The binder covered a strongly basic surface of the ribonuclease P protein component from Actinomycetes. Arginines and lysines from the target's N-terminal segment and nearby helices surrounded a small hydrophobic patch, where a helix lay beside the strands.

Target sequence: MLPRVHRMRDGEVFRQAIRRGGKGVQPDLVVHVGGPVEPADVTSVGFVVSKKVGPAHDRNLVKRRLRHLMRERIDAVPAGSRVVIRALPGSARRPAAQLAPQLDQALHTASSRVRR

The starting design, a 93-residue helical minibinder: DEAKEKEIKKLRKELRELIKKARKLLRELKKAGGKGAKELLDEIDDIIDDAWDVAFKLIVIGGDEDEEDDDLFDEFLDVTDAYYNEAEDKEDQ

Here is the predicted structure of the unmutated complex.
Amino acid sequence: MLPRVHRMRDGEVFRQAIRRGGKGVQPDLVVHVGGPVEPADVTSVGFVVSKKVGPAHDRNLVKRRLRHLMRERIDAVPAGSRVVIRALPGSARRPAAQLAPQLDQALHTASSRVRR
Amino acid sequence: DEAKEKEIKKLRKELRELIKKARKLLRELKKAGGKGAKELLDEIDDIIDDAWDVAFKLIVIGGDEDEEDDDLFDEFLDVTDAYYNEAEDKEDQ
Repeated sequence: MLPRVHRMRDGEVFRQAIRRGGKGVQPDLVVHVGGPVEPADVTSVGFVVSKKVGPAHDRNLVKRRLRHLMRERIDAVPAGSRVVIRALPGSARRPAAQLAPQLDQALHTASSRVRR
Repeated sequence: DEAKEKEIKKLRKELRELIKKARKLLRELKKAGGKGAKELLDEIDDIIDDAWDVAFKLIVIGGDEDEEDDDLFDEFLDVTDAYYNEAEDKEDQ
């Protein structure tokens, strides 16, 4: 599980990250990054794994893999960033080792597109 | 346009119903143990996955005044966080 302090809990920042954040697209996932609302904020992360990804077992596996990978990558975005990670249908066929480089690239691309 | 607004209203209603259903089952989960807890965890998880998708769609379709839904998103994120806390507690048992 991702630590509780990093869970996305604010509806306004959730909406703003998706609508106005930087976006990074990869074959099996999409990342949105919104900038911090306050300078001392802790980075928050939300995961969107729709039923298009597959049955519940596959979705749970994808969620676990992405949470594990993102826990190790909290510092890959500026502190206080608002991150939304959306799994695409192909993600269910990917072990963590294949999702990792996609997540790295998507985080980098999305972070570079954040407006100040 | 009228089609966009009709879809927004549909998605809002759907998200509210999913939140209500998740809250009801979460109350049952707090009382459950063993196999009953596992079945409830699976059911709530499926509802939460649907709710994430509906919330995402609502944000994407929303117009310039879509901040009116921020309270609804707060409610969704609150029930989701409560579910994650309870799921962690059941895993520690």

The binder's second helix faced target Val48, Lys51, Arg59 and Lys63, its third ran along target Arg4 to Arg15, and both reached target Phe14. All structures and binding outcomes here were computed, and none was tested by experiment. Each design was made by mutating the incumbent, the best binder so far, and was compared with it.

Asp81→Ser made predicted binding much weaker. The aspartate, on the third helix, had formed salt bridges with target Arg7 and Arg9 and rested against Arg9. Serine offered only a hydrogen bond to Arg9, which suggested that a neutral polar group could not replace the charge between these arginines.

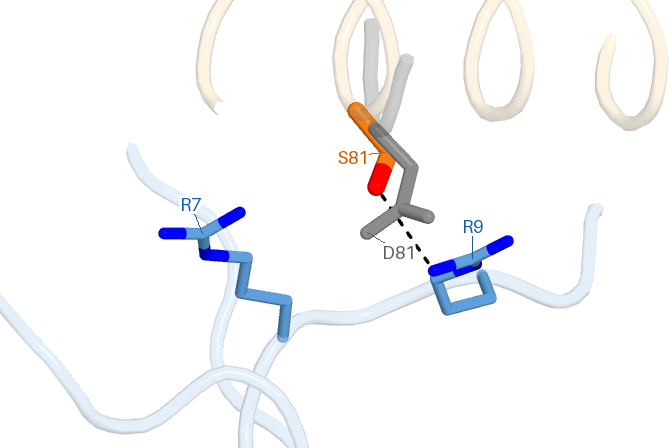
Asp81→Ser beside target Arg7 and Arg9, with the old side chain in gray, the new one in orange and target residues in blue. In every panel, a dashed line is a polar contact in that particular model; only those that persist from model to model count as bonds in the text.

Phe56→Leu + Gly62→Ile + Phe73→Leu + Asp74→Leu was strongly disfavored by the calculation. Binder Phe56 had lain against target Ile18 and Arg86, and Phe73 against target Gly11, Phe14 and Arg15. Gly62 and Asp74 had made backbone-mediated hydrogen bonds with target Arg19 and Gly11, respectively. The variant could not be placed reliably on the target, and no single mutation could be blamed.

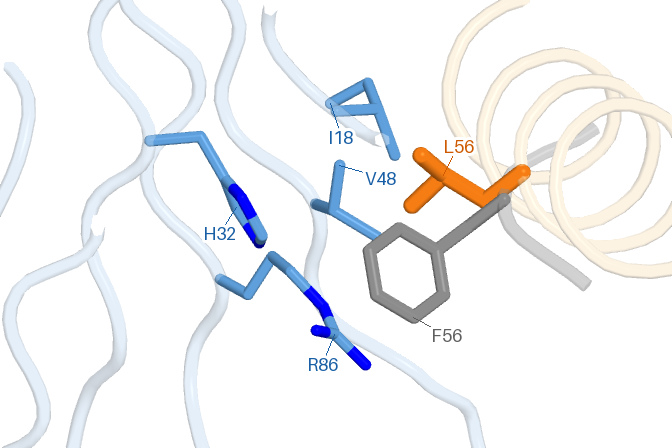
Phe56→Leu with target Ile18, His32, Val48 and Arg86.

With Asp70→Gly, computed binding went down. This third-helix aspartate had paired with target Arg15, though it also sat close to the like-charged target Glu12. Glycine held no lasting contact, and binder Ala55 and Phe73 came away from target Phe14. A new backbone hydrogen bond from binder Gly63 to Arg15 apparently did not compensate, and glycine may also have loosened the helix.

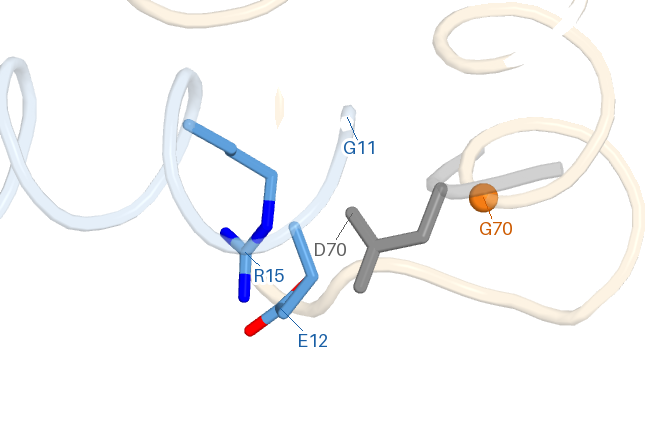
Asp70→Gly near target Gly11, Glu12 and Arg15.

Asp46→Glu + Asp53→Ser + Phe56→Met + Glu91→Asp was far less likely to bind, by the model. On the second helix, Asp46 had paired with target Lys51 and Arg59, Asp53 had touched target Ser50, and Phe56 had covered target Ile18. Glu91 had no regular partner. No dependable complex emerged, so the cause remained open.

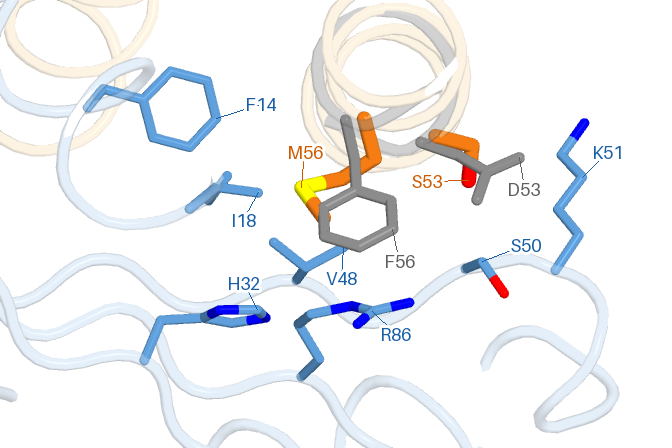
Phe56→Met and Asp53→Ser with target Ile18, Val48, Ser50 and Arg86.

For Asp45→Thr + Asp49→Glu + Asp66→Glu + Asp81→Glu, computed binding fell sharply. Every replaced aspartate had made salt bridges: Asp45 with target Lys63, Asp49 with target Arg59 and Lys63, Asp66 with target Arg15, and Asp81 with target Arg7 and Arg9. The binder's position became uncertain. The charge lost at 45 or the longer reach of the glutamates could have been responsible.

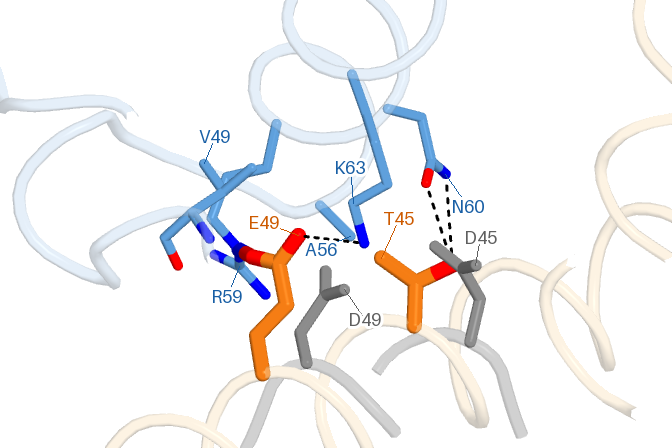
Asp49→Glu and Asp45→Thr near target Arg59, Asn60 and Lys63.

Glu67→Gln weakened predicted binding. The glutamate, early in the third helix, had only grazed target Arg15, and glutamine had no stable partner. Binder Ile59 and Asp64 gained backbone hydrogen bonds to target Arg19 and Arg15, while binder Ala55 left target Phe14. These shifts explained little, though removing an acid may have reduced the general attraction to this basic surface.

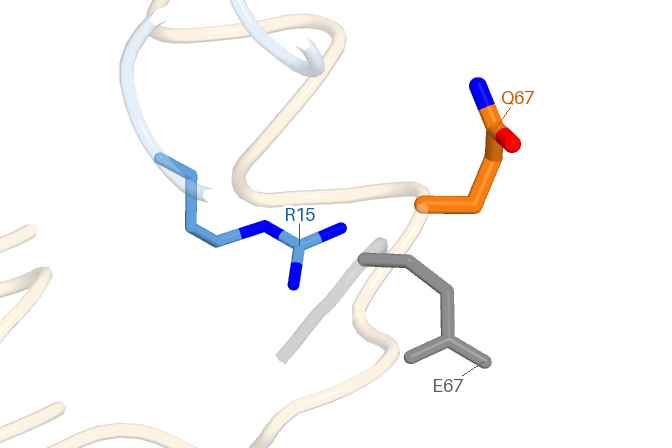
Glu67→Gln next to target Arg15.

Trp52→Ala was favored by the calculation and became the incumbent. The tryptophan, on the second helix, had pressed against target Phe14 and Val48, whereas alanine only brushed Val48. Binder Phe76 took over from Ala55 and Phe73 against Phe14, and binder Asp78 gained a salt bridge with target Arg9. Removing the bulky ring probably let the helices settle more comfortably on the patch.

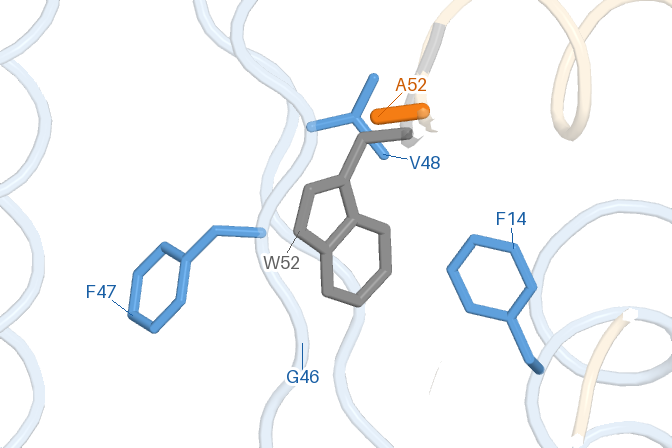
Trp52→Ala with target Phe14, Phe47 and Val48.

Asp64→Trp sent computed binding steeply down. In the incumbent, this aspartate at the start of the third helix had formed a salt bridge with target Arg19. Tryptophan yielded no trustworthy binding arrangement, plausibly because it removed the charge and added bulk near the turn between helices.

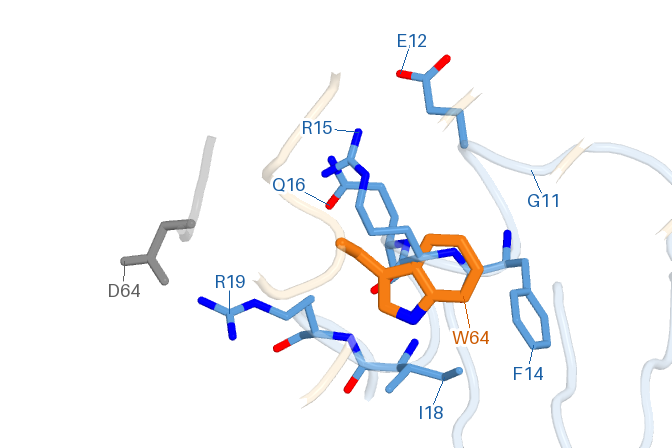
Asp64→Trp, laid onto the earlier design's pose, near target Arg15, Ile18 and Arg19.

Glu88→Lys left the binder much less likely to bind, by the model. The glutamate, late in the third helix, had lain against target Met1 and paired with target Arg7. The lysine variant had no well-defined placement, consistent with attraction to Arg7 turning into repulsion.

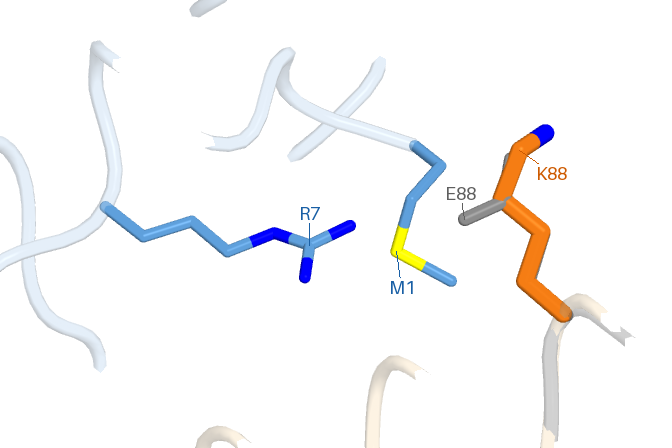
Glu88→Lys, laid onto the earlier design's pose, beside target Met1 and Arg7.

Predicted binding for Phe73→Glu + Asp81→Glu + Glu88→Asp + Glu91→Met was far weaker. Binder Phe73 had covered target Gly11 and Arg15, Asp81 had paired with target Arg4, Arg7 and Arg9, and Glu88 with Arg7, while Glu91 had been free. No reliable complex was obtained. Losing the ring and lengthening Asp81 were both possible causes, but neither was tested alone.

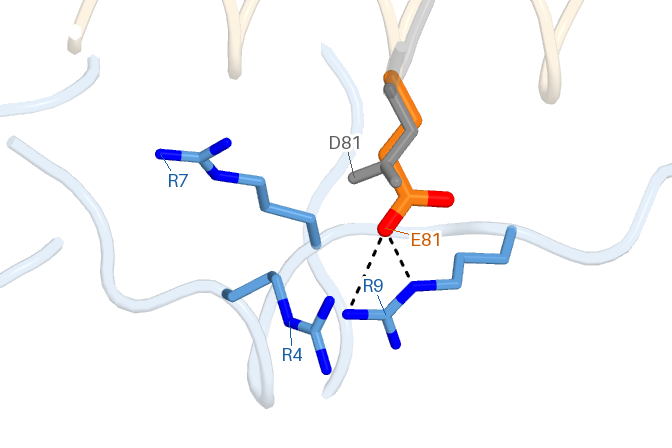
Asp81→Glu among target Arg4, Arg7 and Arg9.

Tyr84→Arg raised computed binding and was carried forward. In the incumbent, this third-helix tyrosine had rested on target Met1. Arginine instead lay against target Arg7 and Arg67, despite their like charge. Arginines can stack through their flat ends, so better packing may have outweighed the repulsion, although the contacts did not settle this.

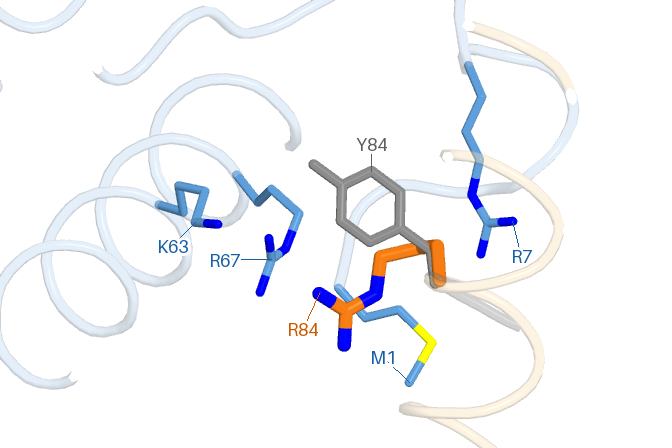
Tyr84→Arg with target Met1, Arg7 and Arg67.

The calculation heavily disfavored Asp46→Glu + Asp64→Tyr + Arg84→Gln + Asn85→Trp. Glu46 preserved the salt bridges with target Lys51 and Arg59, but Tyr64 traded the one with target Arg19 for packing against target Arg20. Gln84 hardly reached target Arg7 and Arg67, and Trp85 lost the asparagine's hydrogen bonds to target Arg4 and Arg7. The polar losses at 64 and 85 were plausible causes, the former echoing Asp64→Trp.

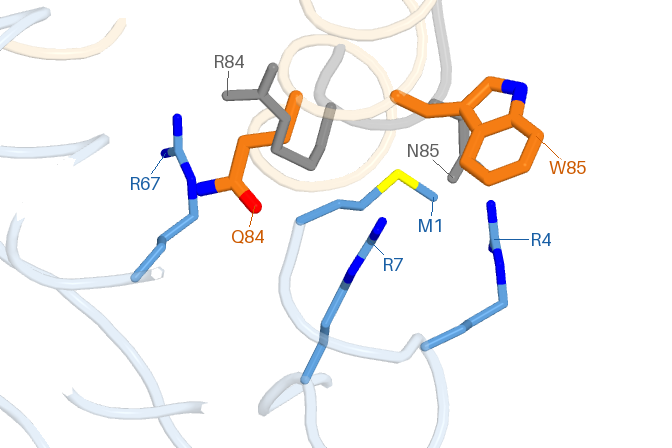
Arg84→Gln and Asn85→Trp near target Arg4, Arg7 and Arg67.

With Ile59→Asn + Phe73→Thr + Phe76→Tyr + Arg84→Tyr, predicted binding was much weaker. Asn59 kept contact with target Phe14 and Arg15 but lost the isoleucine's reach to target Ile18 and Arg19. Thr73 shifted from Arg15 to Phe14, while Tyr76 left Phe14 and just skimmed target Phe47. Tyr84 hydrogen-bonded to target Arg67 but left Arg7. Making the hydrophobic center more polar probably hurt, though the mutation at 84 also reversed an earlier gain.

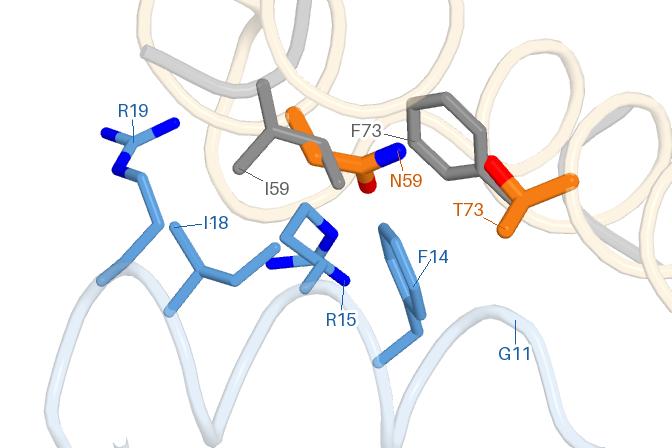
Ile59→Asn and Phe73→Thr with target Gly11, Phe14, Arg15, Ile18 and Arg19.

Glu88→Asp left computed binding about level, and the incumbent stayed. The shorter acid gave up contact with target Met1 but kept the salt bridge with target Arg7. Taken with the lysine result, this suggested that charge mattered more than length here.

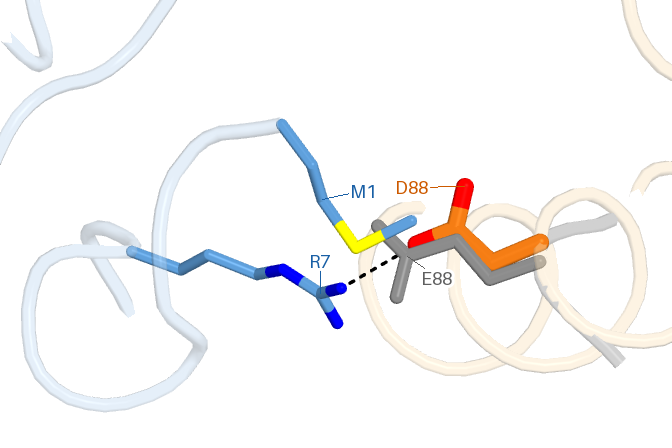
Glu88→Asp beside target Met1 and Arg7.

Phe56→Tyr + Asp66→Ser + Asp74→Gln + Arg84→Gln was more likely to bind, by the model, and became the incumbent. Tyr56 kept the ring's contacts with target Ile18 and Arg86, added target Val48 and His32, and hydrogen-bonded to His32. Ser66 lost a backbone hydrogen bond to target Arg15, which binder Glu67 and Asp70 now leaned against.

Gln74 removed a like charge beside target Asp10 and hydrogen-bonded to the backbone of target Arg9 as well as Gly11. Gln84 likewise replaced repulsion with a hydrogen bond to target Arg7, although binder Asp78 lost its salt bridge with Arg9. The gain belonged to the set as a whole, especially as Gln84 had also appeared in a disfavored design.

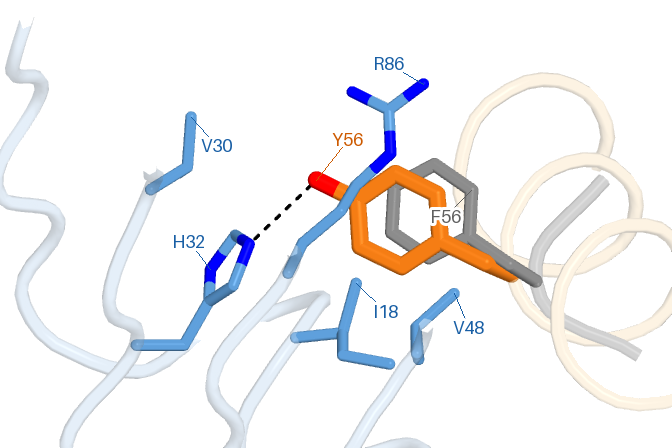
Phe56→Tyr with target Ile18, His32, Val48 and Arg86.

Asp53→Glu made no appreciable difference to predicted binding and was not kept. The longer second-helix side chain still touched target Ser50 and gained a salt bridge with target Arg86, while binder Glu88 gained one with target Arg4. The cost of desolvating the charges may have offset these additions.

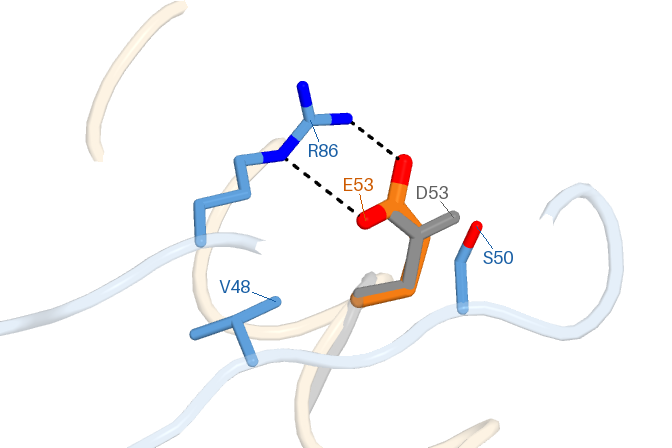
Asp53→Glu near target Val48, Ser50 and Arg86.

The best design overall carried Trp52→Ala + Phe56→Tyr + Asp66→Ser + Asp74→Gln + Tyr84→Gln. Its modelled interface was confident, and its predicted binding was much stronger than the starting design's.

Final sequence: DEAKEKEIKKLRKELRELIKKARKLLRELKKAGGKGAKELLDEIDDIIDDAADVAYKLIVIGGDESEEDDDLFQEFLDVTDAYQNEAEDKEDQ

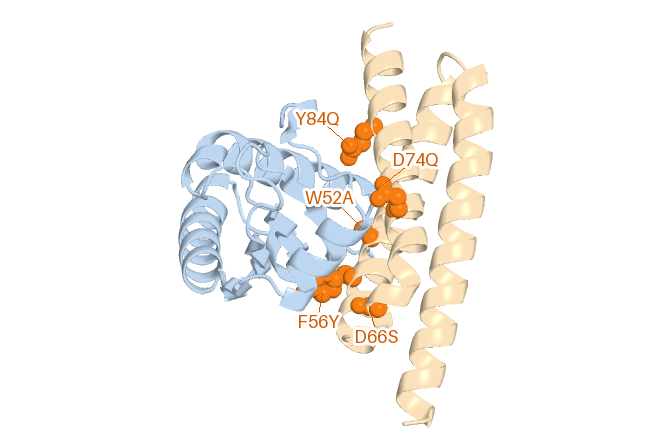
The whole final complex, with the target in pale blue, the binder in pale orange and side chains that differ from the start as orange spheres.

The predictions favored a binder with acids around a compact hydrophobic center. Single mutations supported keeping binder Asp64 by target Arg19, Asp70 and Glu67 by target Arg15, Asp81 by target Arg7 and Arg9, and either acid at 88 by Arg7. Binder Asp45, Asp46, Asp49 and Asp50 matched target Lys51, Arg59 and Lys63, but were not tested individually.

In the center, the calculation preferred alanine to tryptophan at binder position 52. With support only from combined mutations, it favored nonpolar Ile59, Phe73 and Phe76 over target Gly11 to Ile18, Tyr56 reaching target His32, and neutral amides at 74, 84 and 85 for hydrogen bonds along the target's N-terminal segment. The changes to avoid were removing or reversing the supported charges, putting large rings at 52 or 64, and probably making the center polar.